# Mutating a minibinder against an anti-sigma factor antagonist

Target, an anti-sigma factor antagonist from Streptomycetaceae: MSPRHGTHFENTSVPAPLLRITTTTIRDTAQILHLHGEVDHDQRRPLESALERAVAERPPLLVVDLAGLTFCDSTCLNALLRARIAACAAGIPLVLAAPPAQTCRLLEITGADDVLTIHDSVRAALAGTEPRVG

Starting binder, 65 residues: MTFEEALEALRRRGDPELLALLREARRRAIRIFRRHGDFRYNREPFEDLIFALYIIAVERRARRQ

Folding the sequences together gives this model.
Amino acid sequence: MSPRHGTHFENTSVPAPLLRITTTTIRDTAQILHLHGEVDHDQRRPLESALERAVAERPPLLVVDLAGLTFCDSTCLNALLRARIAACAAGIPLVLAAPPAQTCRLLEITGADDVLTIHDSVRAALAGTEPRVG
Amino acid sequence: MTFEEALEALRRRGDPELLALLREARRRAIRIFRRHGDFRYNREPFEDLIFALYIIAVERRARRQ
Repeated sequence: MSPRHGTHFENTSVPAPLLRITTTTIRDTAQILHLHGEVDHDQRRPLESALERAVAERPPLLVVDLAGLTFCDSTCLNALLRARIAACAAGIPLVLAAPPAQTCRLLEITGADDVLTIHDSVRAALAGTEPRVG
Repeated sequence: MTFEEALEALRRRGDPELLALLREARRRAIRIFRRHGDFRYNREPFEDLIFALYIIAVERRARRQ
């Protein structure tokens, strides 16, 4: 995997955390949060803080890129749903992009795919708000 | 907030539809756990699932109105 190279080679010899969150900003278009790694209950605060910060910046569109997310449980799902509520209250569309198979299964089992907008890729999310066939 | 705290708060609010949605969310969470048993739950993730299902149910109701 070619990470968002701006986060490669930390300044210290500290092991990478289970969850890494990087941001891409496309001026006047969107903010993209890239999730890498795993979310369990220990990763709740970092995930929630990143989502809250992104909503507070009020981008025209907030895309949560799930392509690098290797594990998503109910803690992750709860954080995403709460972020959508906050974004909606602030008038910001929030969409998910590129959920891996494990995450897709959770979204389907819970019915979250009925209330969250999901695109097959970040490119698709940036092209429009309606999900493609998935 | 725990499931029991949320239940008590909804009882005081006096909205039987929301109370029913929360109770159903717990029943659904139990069924999901039983059916998909390699799901790694302890108490905190299980309550997160309940509240996720509750949020989904509330959102679906709001879209119909």

The site was a mostly helical face of the target, with hydrophobic Leu77, Leu81, Ile85, Leu106, Ile109 and Val115 among polar residues such as Ser74, Asn78, Arg84, Arg105 and Asp114. The binder met it mainly through its third helix and the preceding loop.

All structures and effects here were computed, not measured. Each step mutated the incumbent, meaning the best design so far. Mutations always refer to binder residues.

## 1. Pro45→Ser, Leu49→Met, Phe51→Met, Ala52→Ser

This variant was predicted to enhance affinity and became the incumbent. On the third helix, Ser52 kept alanine's contact with target Leu77 and added hydrogen bonding to target Asn78. Met49 still touched target Ser74 and also reached Thr110. Ser45 preserved the backbone hydrogen bond to that serine, while position 51 remained peripheral. No single mutation could be credited.

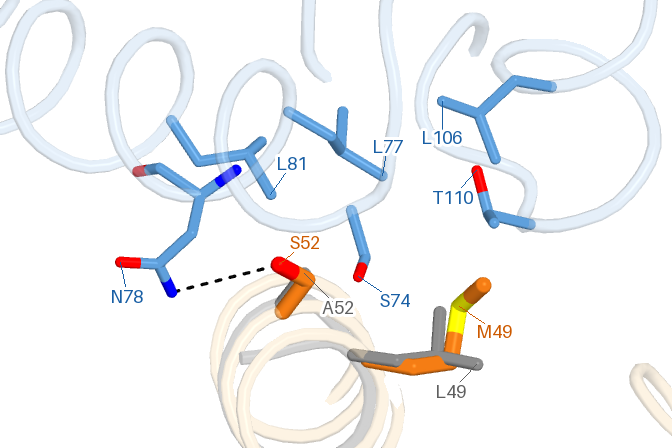
Ala52→Ser and Leu49→Met near target Ser74, Leu77, Asn78 and Thr110, with old side chains gray, new ones orange and target residues blue. In every panel, a dashed line is a polar contact in that particular model; the text counts only contacts that most of the models share.

## 2. Phe39→Leu, Ser45→Met, Asp48→Phe, Leu53→Ala

With these introduced, predicted binding was greatly weakened, and the binder could not be placed reliably. Phenylalanine may have crowded target Ser74 and Thr75, where Asp48 had sat, or alanine may have left a gap at target Thr110.

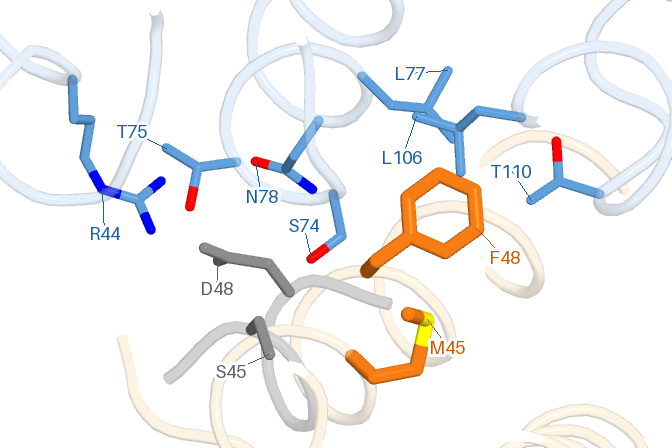
Asp48→Phe and Ser45→Met on the incumbent's pose, near target Arg44, Ser74 and Thr75.

## 3. Ser52→Gln

This mutation severely undermined the modelled interaction, leaving no trustworthy complex. Serine had sat against target Leu77 and Asn78. Glutamine can also hydrogen-bond, so its length was the likelier problem.

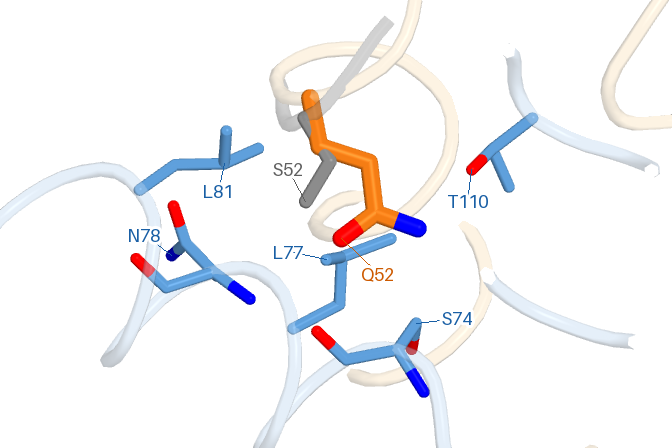
Ser52→Gln near target Leu77, Asn78 and Leu81.

## 4. Ser52→Ala

The reversion was predicted to preserve affinity, and the incumbent stayed. Alanine touched target Leu77 and Asn78 without serine's hydrogen bonding, while binder Asp48 regained a backbone hydrogen bond to Asn78. Small size apparently mattered more here than the hydroxyl.

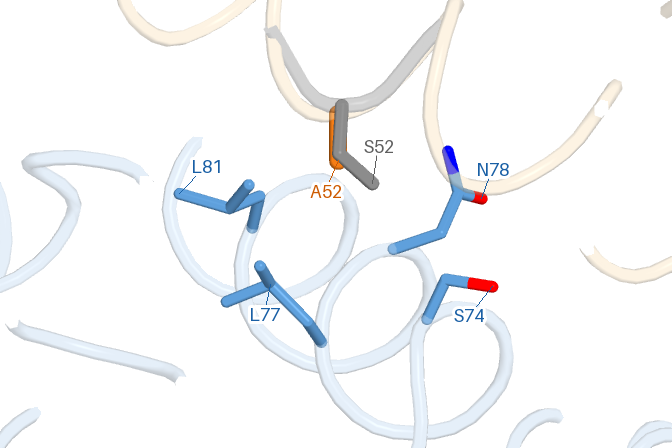
Ser52→Ala near target Leu77 and Asn78.

## 5. Phe39→His, Glu44→Ser, Leu53→Phe, Ile56→Asn

These mutations sharply weakened predicted binding, and no dependable binding mode emerged. Ile56 had nestled among target Leu81, Thr110, Gly111, Ala112 and Val115. Burying a polar amide there was a plausible cause, though so was extra bulk at position 53.

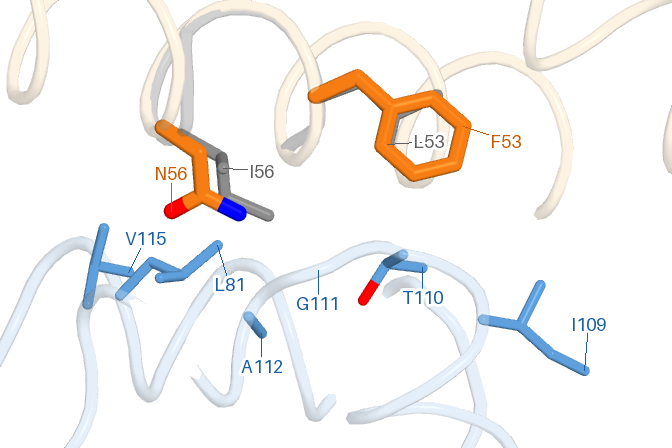
Ile56→Asn and Leu53→Phe on the incumbent's pose, near target Leu81, Thr110 and Val115.

## 6. Asp38→Lys, Phe39→Glu, Glu44→Arg, Ser45→Thr

The modelled interaction held at about the incumbent's level, and the set was not kept. The loop gave up Asp38's salt bridge to target Arg105 and Phe39's contact with target Leu106 and Ile109. The new Arg44 hydrogen-bonded to target His41, and Thr45 retained the backbone bond to target Ser74. Either those loop contacts were dispensable or gains offset losses.

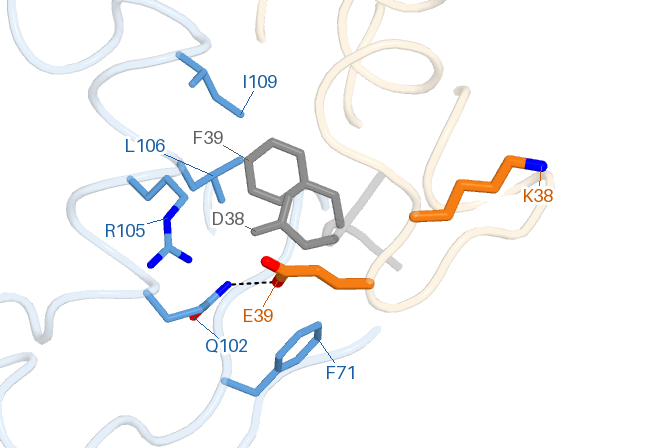
Phe39→Glu and Asp38→Lys near target Arg105, Leu106 and Ile109.

## 7. Arg63→Gln

This variant was computed to be affinity-preserving and was not adopted. Arg63, late in the third helix, had hydrogen-bonded to the backbone of target Asp114 but lay near the like charge of target Arg84. Glutamine only grazed that area, so the lost bond and relieved repulsion may have cancelled.

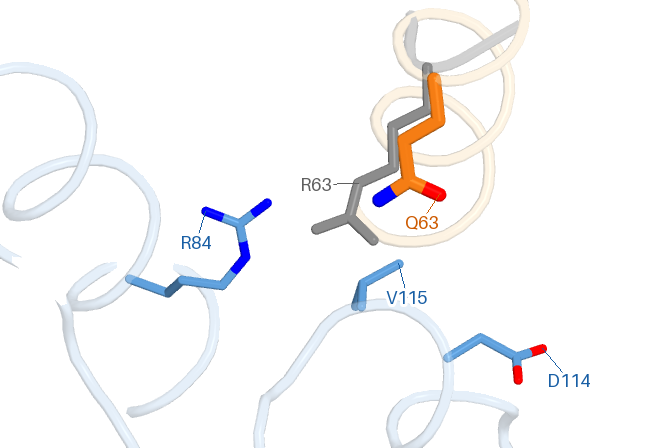
Arg63→Gln near target Arg84, Asp114 and Val115.

## 8. Ile55→Gln

With glutamine introduced, predicted binding became far weaker. Ile55 had rested on target Leu81 and Ile85, and glutamine kept only Ile85. The binder shifted, losing hydrogen bonds from its Arg28 to target Thr110 and its Ser45 to target Ser74. This greasy patch seemed to need a nonpolar partner to hold the helix in place.

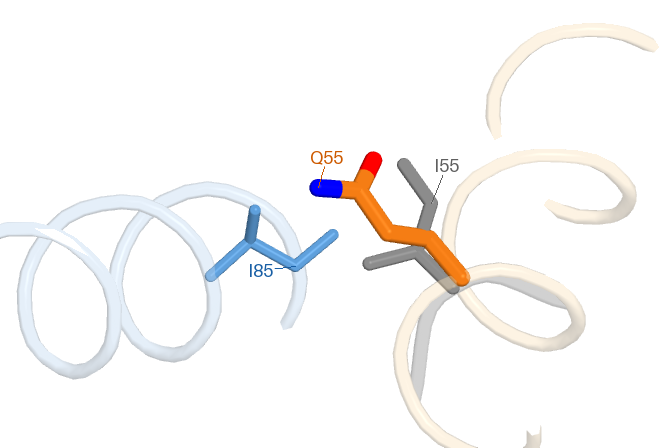
Ile55→Gln near target Ile85, with the old binder laid onto the new pose.

## 9. Arg28→His, Asp38→His, Glu44→Tyr, Leu53→Val

Together these undermined the modelled interaction. His28, on the second helix, lost arginine's hydrogen bond to the backbone of target Thr110, and the shorter Val53 no longer reached that residue. His38 merely brushed target Arg105, while Tyr44 still touched target His41. Since step 6 had tolerated losing Asp38, the loosened grip on Thr110 was the stronger suspect.

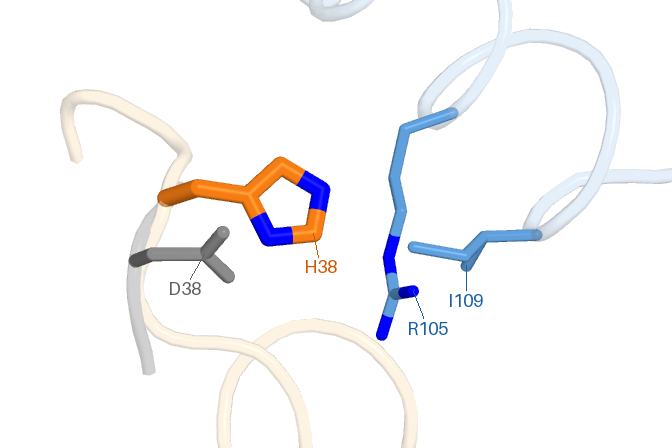
Asp38→His near target Arg105 and Ile109.

## 10. Asp48→Ala

This variant was predicted to enhance affinity and became the incumbent. Alanine stayed against target Ser74 and Thr75 but gave up the hydrogen bond to Thr75 and the salt bridge to target Arg44, which paired with binder Glu44 instead. Alanine suits helices and avoids the cost of stripping water from a carboxylate, either of which may have helped.

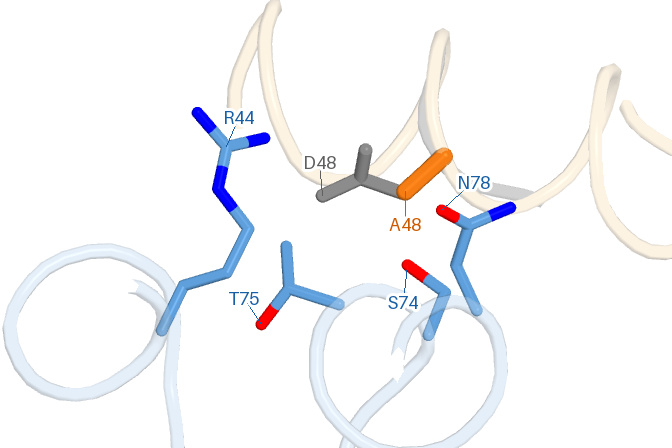
Asp48→Ala near target Arg44, Ser74 and Thr75.

## 11. Pro16→Arg

Predicted binding was essentially unchanged, so proline stayed. Neither residue at this second-helix position made lasting contact with the target.

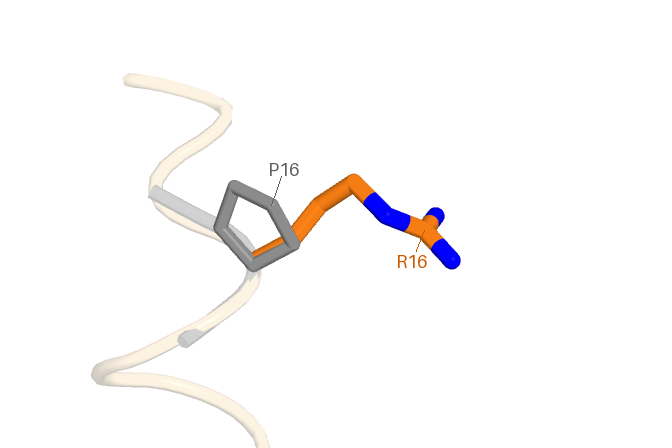
Pro16→Arg, with no target residue close enough to draw.

## 12. Ala20→Arg

The modelled interaction was preserved, and the incumbent stood. This position also lay on the second helix away from the target, leaving the added charge without a partner there.

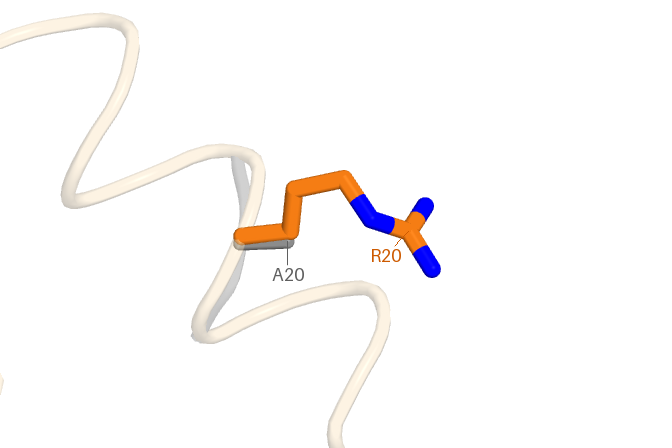
Ala20→Arg, with no target residue within drawing range.

## 13. Ser52→Tyr

This variant was computed to lower affinity drastically. The pose changed, with tyrosine leaving target Leu77 and Asn78 for Leu81, Thr110, Gly111, Ala112 and Val115, the patch Ile56 had occupied. Binder Arg40 lost its hold on target Glu38, Asp40 and Phe71. Despite its new contacts, the ring was probably too large for serine's spot, echoing step 3.

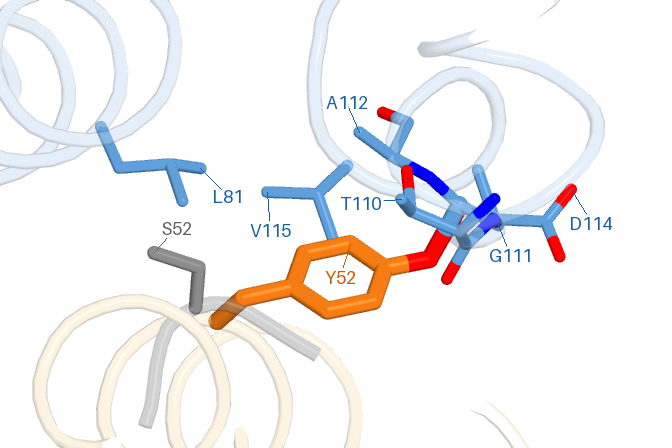
Ser52→Tyr near target Leu81, Thr110 and Val115, with the old binder laid onto the new pose.

## 14. Arg60→Lys

With lysine introduced, predicted binding was about the same, and arginine was retained. Both formed a salt bridge from the third helix to target Asp114, suggesting that either positive side chain would serve.

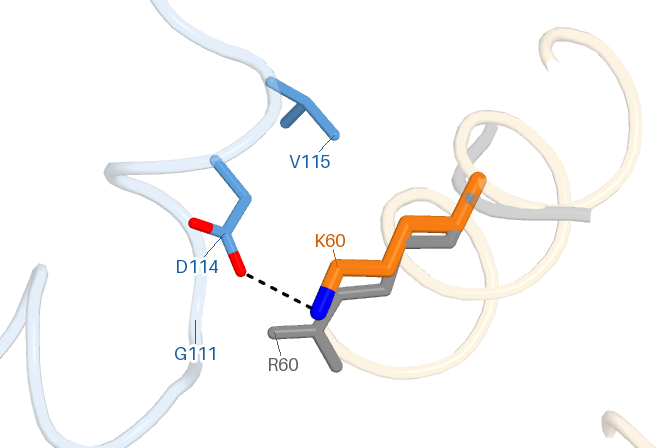
Arg60→Lys near target Asp114.

## 15. Phe39→Leu

This mutation strengthened the modelled interaction and was carried forward. By then Phe39, in the loop, had no persistent target contact, and leucine only skimmed target Arg105 and Leu106. Salt bridges from binder Arg40 to target Glu38 and from binder Glu44 to target Arg44 disappeared, so the contacts did not explain the gain. The result did suggest that other mutations had caused the loss in step 2.

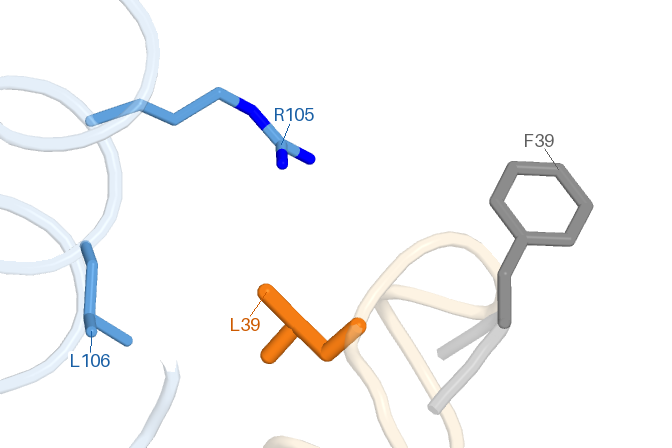
Phe39→Leu near target Arg105 and Leu106, with the old binder laid onto the new pose.

## 16. Arg40→Asn

This variant was predicted to preserve affinity and was not kept. The loop residue still touched target Phe71, trading a salt bridge with target Asp40 for a hydrogen bond to target Asp73, apparently an even exchange.

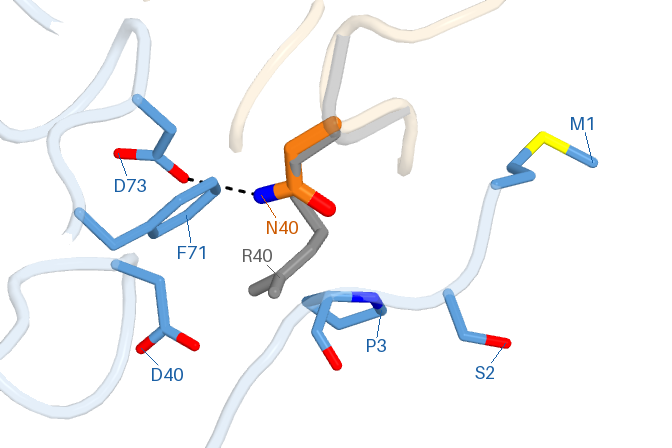
Arg40→Asn near target Asp40, Phe71 and Asp73.

## 17. Asp38→Met, Glu44→Pro, Ile56→Gln, Glu59→Lys

With this set introduced, predicted binding was far weaker, and no reliable pose was found. Gln56 put a polar group where isoleucine had met a largely nonpolar patch, and Lys59 replaced target Arg84's salt-bridge partner with a like charge. Pro44 may also have disturbed the helix, so the blame could not be assigned.

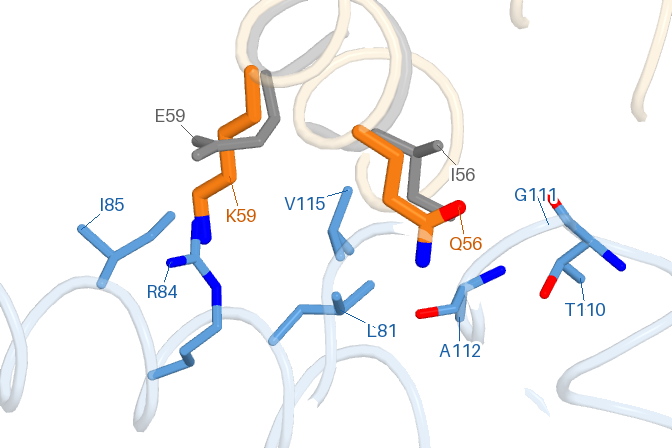
Ile56→Gln and Glu59→Lys on the incumbent's pose, near target Leu81, Arg84 and Val115.

## What this target wants

The best design came from step 15 and carried Phe39→Leu, Pro45→Ser, Asp48→Ala, Leu49→Met, Phe51→Met and Ala52→Ser. It was predicted to bind far better than the start, with a confidently modelled interface.

Final binder: MTFEEALEALRRRGDPELLALLREARRRAIRIFRRHGDLRYNRESFEAMIMSLYIIAVERRARRQ

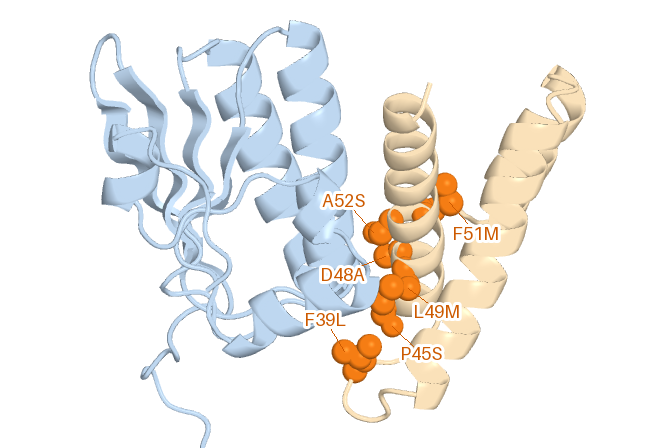
The final complex, with the target pale blue, the binder pale orange and side chains that differ from the start as orange spheres.

The predictions favored a third helix with small residues where it approached the target closely: alanine at 48 against target Ser74 and Thr75, and serine or alanine at 52 against target Leu77 and Asn78. They also favored nonpolar Ile55 over target Leu81 and Ile85. Ile56 in the neighboring patch, Leu53 and Arg28 at target Thr110, and Glu59 opposite target Arg84 looked worth keeping, though they were only mutated in groups. Met49 likewise arrived only in a group.

The edges were more forgiving. Leucine beat phenylalanine at 39, arginine or lysine suited 60, and positions 40 and 63 accepted neutral amides. The models argued most clearly against bulk at 52 and a polar amide at 55, and more tentatively against polar residues at 56 or a positive charge at 59.